Engineer: What surface does this antibody Fv cover on the helix-turn-helix domain protein from an unclassified Prochlorococcus?

Target: MTPTNFLNTQQAAELLRVSGSWLRQRKAKKIFKPGTHYVYSTGNIYGTLLWHVIALQEWQRDQTCQLEAKPEINASRIETYCSGKD

Starting binder: VH: QVQLVQSGAEVKKPGASVKVSCKASGYDFLWAIINWVRQATGQGLEWMGGMYPLAGLTGYAQKFQGRVTMTTNTAISTAYMELSSLRSEDTAVYYCVRQRYKFTSDRYYSWRDPWGQGTLVTVSS VL: QSVLTQPPSASGTPGQRVTISCSGSSSKIGRLDISWYQQLPGTAPKLLIYSNNKRASGVPDRFSGSKSGTSASLAIGGLQSEDEADYYCAATSFYQVGYAVFGGGTRLTVL

Predicted complex (target, then binder):
Amino acid sequence: MTPTNFLNTQQAAELLRVSGSWLRQRKAKKIFKPGTHYVYSTGNIYGTLLWHVIALQEWQRDQTCQLEAKPEINASRIETYCSGKD
Amino acid sequence: QVQLVQSGAEVKKPGASVKVSCKASGYDFLWAIINWVRQATGQGLEWMGGMYPLAGLTGYAQKFQGRVTMTTNTAISTAYMELSSLRSEDTAVYYCVRQRYKFTSDRYYSWRDPWGQGTLVTVSS
Amino acid sequence: QSVLTQPPSASGTPGQRVTISCSGSSSKIGRLDISWYQQLPGTAPKLLIYSNNKRASGVPDRFSGSKSGTSASLAIGGLQSEDEADYYCAATSFYQVGYAVFGGGTRLTVL
Repeated sequence: MTPTNFLNTQQAAELLRVSGSWLRQRKAKKIFKPGTHYVYSTGNIYGTLLWHVIALQEWQRDQTCQLEAKPEINASRIETYCSGKD
Repeated sequence: QVQLVQSGAEVKKPGASVKVSCKASGYDFLWAIINWVRQATGQGLEWMGGMYPLAGLTGYAQKFQGRVTMTTNTAISTAYMELSSLRSEDTAVYYCVRQRYKFTSDRYYSWRDPWGQGTLVTVSS
Repeated sequence: QSVLTQPPSASGTPGQRVTISCSGSSSKIGRLDISWYQQLPGTAPKLLIYSNNKRASGVPDRFSGSKSGTSASLAIGGLQSEDEADYYCAATSFYQVGYAVFGGGTRLTVL
């Protein structure tokens, strides 16, 4: 059974508008965590690498909010986007 | 304040379809999952499925696979649940509920709050 | 039939402490986070506890949750007449969008 929260590397890269290499780099640098941002489909290292879409998108939001910290040109739009962490 | 407001009660005949709406306000609609849960009179809660608007991801309970479709109109922050081939046992109150996640370095947290007010769907001939 | 088992009813008198159990028979349930909901008559469920033991905002501290193995408990201290309601446990999954399984519910009567 394929979990619905997970995509393979190609699908995840396309959704996030990054490269597969970019994703694998963050895995290799331990920026992305096993069991949080990605899993292996069968629980072994030879299974398909699957990426948790929601975890990756939350990670991207967190990084963006850190970079765009005040002052903001469009404060109301940024406030709504970043406040989703409540 | 976060609110989910659902469409009004429906009366349907067996074999028909019903589409219940759930309008969200007070949060970024794209960044939370909308769940649908139903409750027949005097019965417990039954999860039907969930929809993550930002990624267009859905997950349906096996019992409803093939009969349920969950969609959104993000321009008006509204989620929809459509159930087809209705039977009398589909008579229930249908709730939408927001589900949030929070991720930390080694785990996640998830919670369902708030719930919509519920939509009674009655299926009778 | 529910994967999560709750007693169908519970009762107590004002001021007492009541515990409602929620148990699973599957190892999947044992690794899932448990939440608790209160449903007053004629109303939608309200979140009390998430992630096994975290109180939702605005929930009094006399409500507490715990989990051990594949069993979870909701404790209500200082029981009040307004606590008369149905209580549901639920398990959620990291893997499937929105996934939840609900216990059968416990009707709490305050005598």

Analyst: VH sits mainly on the helix carrying target I54, Q57 and E58, while VL CDR-L3 lies along the N-terminal loop, P3 to F6. All structures and outcomes here come from prediction, not measurement. Numbering is sequential along each chain; binder residues carry VH or VL, and the rest are the target's.

Engineer: Does VH L57->K + VL Y95->I + VL Q96->N favour binding or disfavour it?

Analyst: Disfavours it, the prediction says. In the parent sequence, VH L57 packs against V53 and VL Y95 against P3 and F6, while VL Q96 only grazes the loop. The candidate has no reliable pose. Disturbing those nonpolar contacts may be the cost, but no swap is isolated.

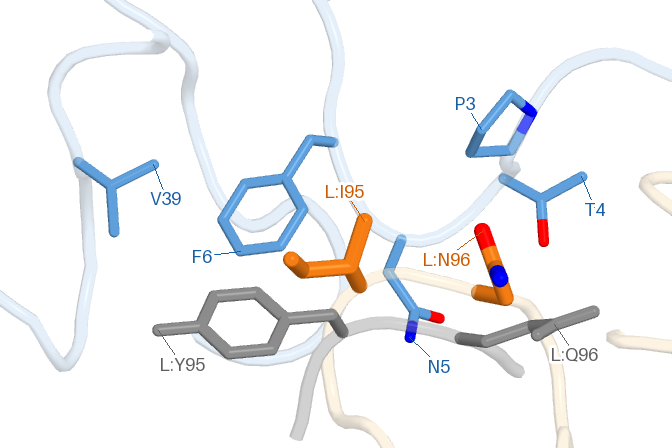
VL Y95->I + VL Q96->N near target P3, T4, N5 and F6, with old side chains gray, new ones orange and target residues blue. Only one of the repeated predictions is pictured each time, with dashes for its possible hydrogen bonds; the description keeps to bonds found in a majority of the models.

Engineer: Does VH A55->V render the binder less effective?

Analyst: Yes, predicted to be less effective. The alanine rests against L15, and with valine no dependable pose emerges. A branched side chain may crowd this spot.

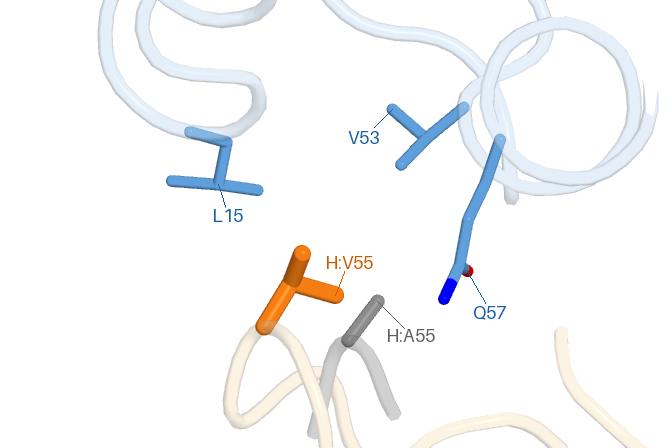
VH A55->V with target L15, V53 and Q57.

Engineer: Before I order VL F94->Y + VL Q96->E + VL V97->S, does it hurt binding?

Analyst: No, it is predicted to help, and becomes the parent sequence. The pose shifts. VL Y94 hydrogen-bonds to the G35 backbone, replacing the phenylalanine's contacts with N5, F6, T36 and H52. VL S97 meets F6 instead of T4 and N5, and VL E96 brushes P3. The added hydroxyl on VL Y94 may contribute, but the three share the credit.

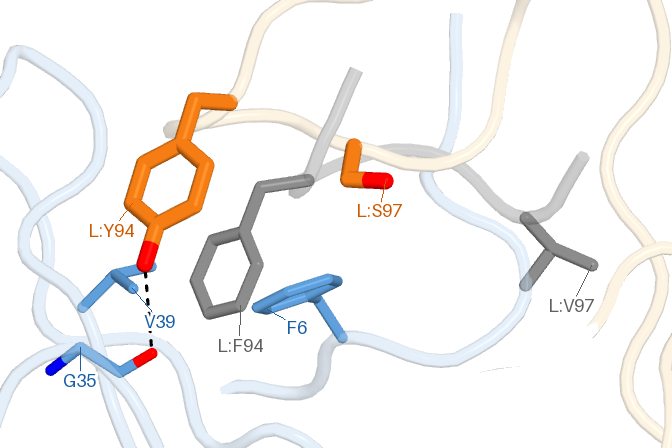
VL F94->Y + VL V97->S with target F6, G35 and V39, the old binder overlaid on the new pose.

Engineer: Does VL S97->T favour binding or disfavour it?

Analyst: Favours it in the model, so it carries forward. The pose shifts again: where serine lay against F6, threonine hydrogen-bonds to T4 and N5 through both backbone and side chain. VH Y101 also gains a bond to E58. The extra methyl plausibly orients the hydroxyl toward the polar loop.

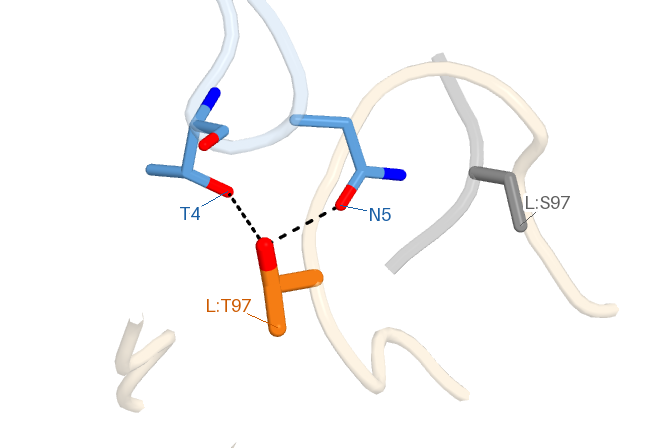
VL S97->T with target T4 and N5, the old binder overlaid on the new pose.

Engineer: Does VH Y52->N make the binder less effective?

Analyst: Yes, far less, as predicted. This CDR-H2 tyrosine packs against I54 and hydrogen-bonds to Q57. Asparagine, which yields no trustworthy pose, is probably too short to do both.

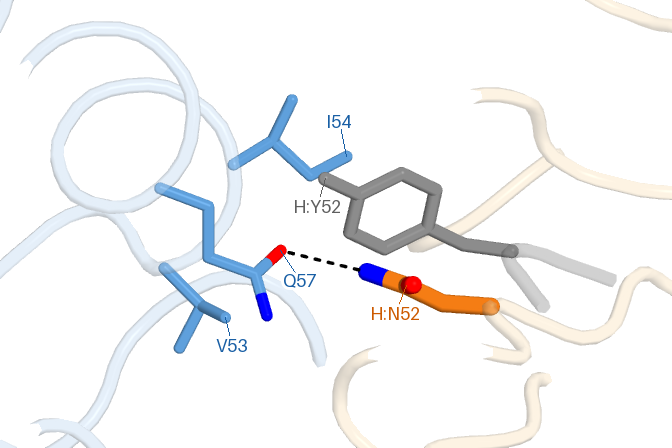
VH Y52->N with target V53, I54 and Q57.

Engineer: Before VH F103->L goes on the order sheet, does it hurt?

Analyst: Yes, predicted binding suffers badly. The CDR-H3 ring nestles among T36, H52, I54, A55 and E58, and with leucine the model cannot settle on a pose. Hydrophobicity alone seems insufficient without the broad, flat ring.

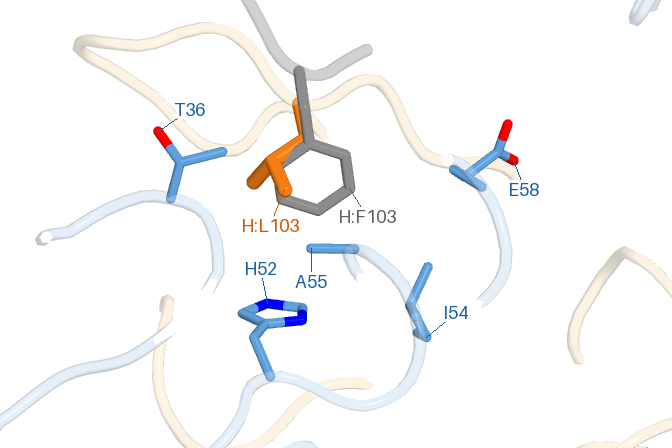
VH F103->L with target T36, H52, I54, A55 and E58.

Engineer: Is VH R100->K + VL Y94->T + VL Y95->T favourable or unfavourable?

Analyst: Strongly unfavourable, by prediction. In the parent sequence VH R100 touches D86, VL Y94 now lies against F6, G35, T36, V39 and H52, and VL Y95 covers P3 and F6. No credible pose remains. Losing two large rings is a likely cause, though the lysine could contribute.

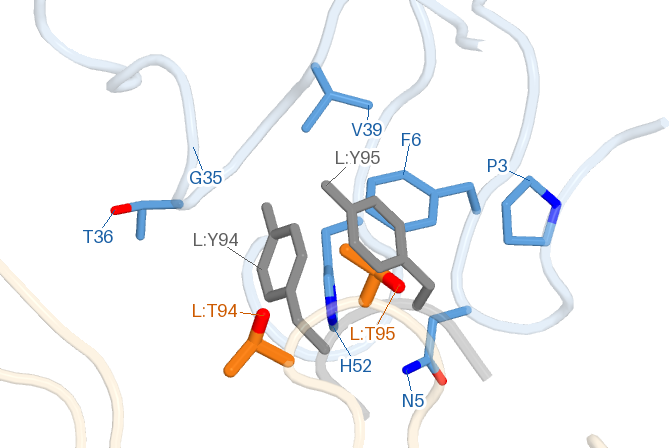
VL Y94->T + VL Y95->T with target P3, F6, T36 and H52, the candidate overlaid on the earlier pose.

Engineer: Does VH Y52->F leave the binder less effective?

Analyst: Yes, the prediction is much weaker, with no reliable pose. Phenylalanine keeps a ring that could cover I54 but lacks the hydroxyl, which suggests the bond to Q57 matters.

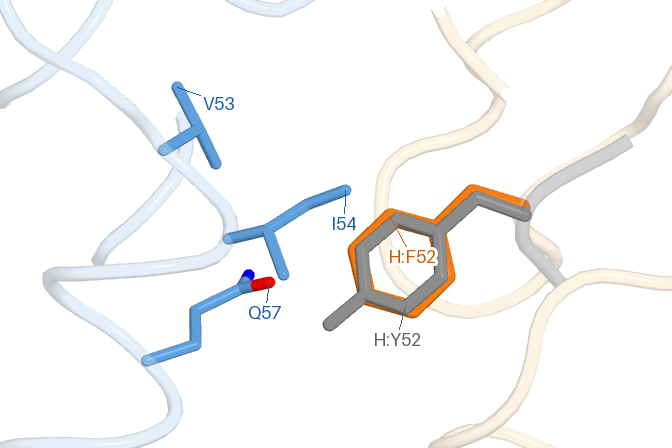
VH Y52->F with target V53, I54 and Q57.

Engineer: Before I order VH L54->R + VH T58->I + VH R107->N, does binding suffer?

Analyst: No, predicted binding improves, and this is the new parent sequence. VH R54 lies against Q57 as leucine did, VH I58 still only skims T4, and VH N107, like the arginine, has no lasting contact. VL T97 even loses its backbone bond to N5. The contacts don't explain the gain.

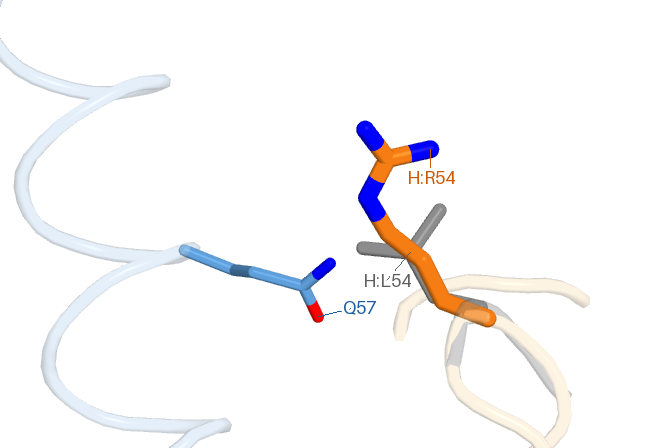
VH L54->R with target Q57.

Engineer: Does VH L57->G + VL Y95->R + VL E96->Q favour binding or disfavour it?

Analyst: Heavily disfavours it in the model, leaving no dependable pose. Glycine removes the side chain covering V53, arginine brings charge to P3 and F6, and glutamine neutralises the glutamate that now hydrogen-bonds to T4. Any of them could be responsible.

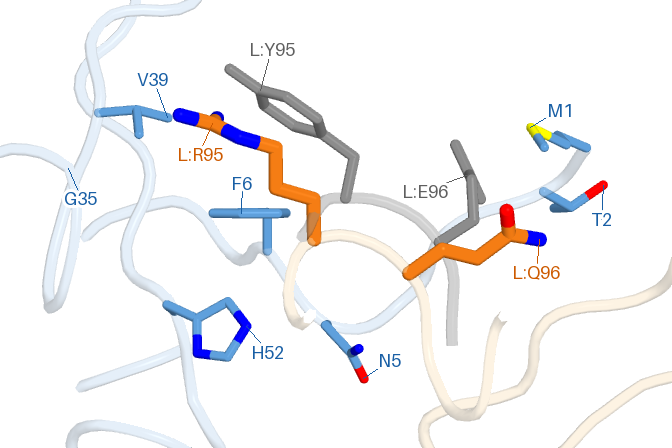
VL Y95->R + VL E96->Q with target M1, T2, N5 and F6.

Engineer: Does VH Y52->L render the binder less effective?

Analyst: Yes, computed binding is weaker. A pose survives, but leucine scarcely reaches I54 or Q57 and loses the hydrogen bond. All three replacements lack tyrosine's far-reaching hydroxyl; why leucine costs less than the others is unclear.

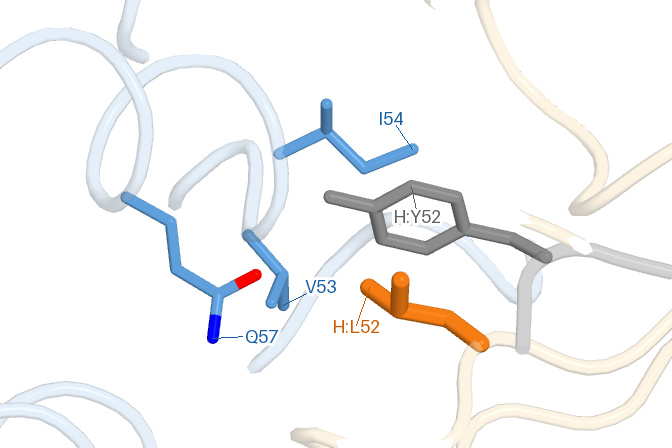
VH Y52->L with target V53, I54 and Q57.

Engineer: Before I list VH W31->F + VL Y94->F + VL T97->F for ordering, does it hurt?

Analyst: Yes, predicted binding falls sharply. VH F31 keeps Q57 and R61 but loses E58. VL F94 gives up the bonds to the G35 and T36 backbone, and VL F97 trades bonds with T4 and N5 for packing against P3 and N5. Those polar partners probably need the hydroxyls, although the swaps can't be separated.

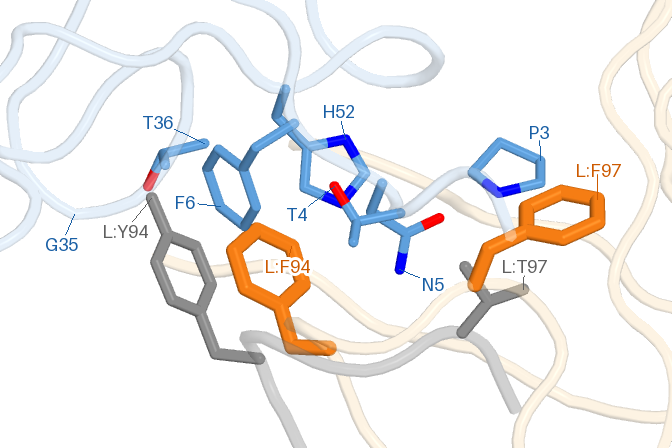
VL Y94->F + VL T97->F with target T4, N5, G35 and T36.

Engineer: Is VH F103->R favourable or unfavourable?

Analyst: Very unfavourable, the model says, with no convincing pose. Although E58 is nearby, a flexible cation apparently cannot replace the ring against I54 and A55. As with leucine, shape seems to matter.

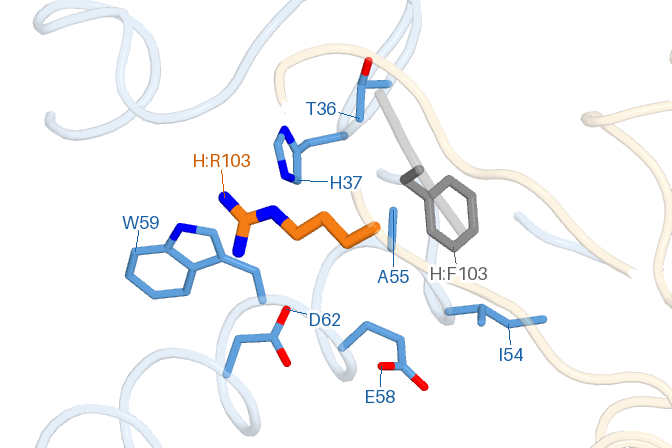
VH F103->R with target I54, A55, E58 and D62, the candidate overlaid on the earlier pose.

Engineer: Does VH R54->Q + VL Y94->F + VL T97->F make the binder less effective?

Analyst: Yes, predicted to be far less effective, without a settled pose. The arginine beside Q57 goes, along with both VL hydroxyls. Two poor candidates share that VL pair, which casts suspicion on it without singling out either swap.

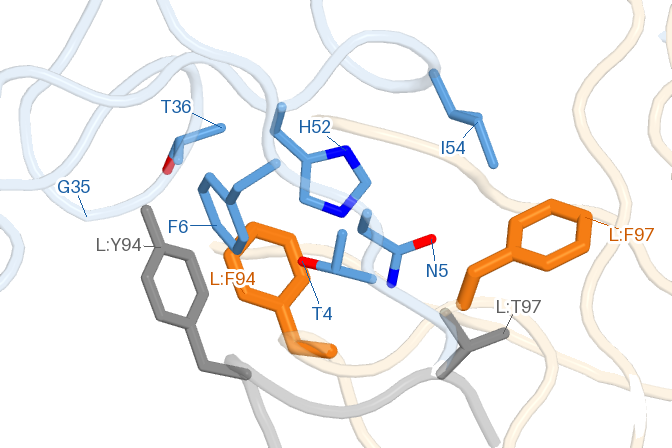
VL Y94->F + VL T97->F with target T4, N5, G35 and T36.

Engineer: Before VH W111->L goes on the order sheet, does it hurt?

Analyst: No, it is predicted to help, and is kept. Neither residue holds a steady target contact here. VH F103 gains a backbone bond to E58, while VH W31 loses its packing there. The effect is probably indirect, perhaps through the shape of CDR-H3.

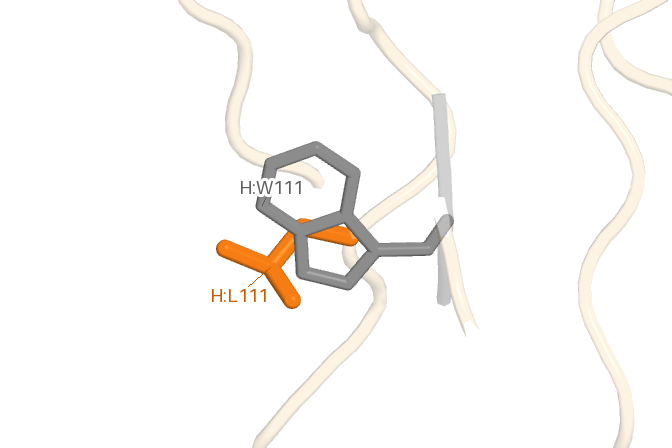
VH W111->L, with no target residue near enough to draw.

Engineer: Which design comes out best?

Analyst: That one, predicted to bind far better than the start, with a confident interface. It carries VH L54->R + VH T58->I + VH R107->N + VH W111->L + VL F94->Y + VL Q96->E + VL V97->T.

Final binder: VH: QVQLVQSGAEVKKPGASVKVSCKASGYDFLWAIINWVRQATGQGLEWMGGMYPRAGLIGYAQKFQGRVTMTTNTAISTAYMELSSLRSEDTAVYYCVRQRYKFTSDNYYSLRDPWGQGTLVTVSS VL: QSVLTQPPSASGTPGQRVTISCSGSSSKIGRLDISWYQQLPGTAPKLLIYSNNKRASGVPDRFSGSKSGTSASLAIGGLQSEDEADYYCAATSYYETGYAVFGGGTRLTVL

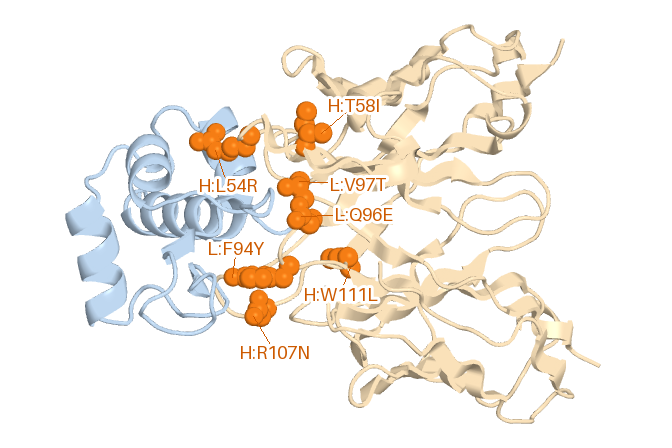
The whole final complex, target pale blue and binder pale orange, with side chains that differ from the start as orange spheres.

Engineer: So what does this target want from a binder?

Analyst: On the helix, the predictions favour phenylalanine at VH 103 against I54 and A55, and tyrosine at VH 52 reaching Q57. VH W31, VH Y101 and VH T104 add contacts around E58 and its neighbours. Along the loops they favour hydrogen-bonding side chains: threonine at VL 97 for T4 and N5 and, on evidence from combined swaps, tyrosine at VL 94 for the G35 and T36 backbone and glutamate at VL 96 for T4. Combined swaps also support keeping VL Y95 over P3 and F6, and VH L57 against V53. The predictions argue against replacing the VH 52 or VH 103 rings, enlarging VH A55 to valine, or exchanging both VL hydroxyl residues for phenylalanine.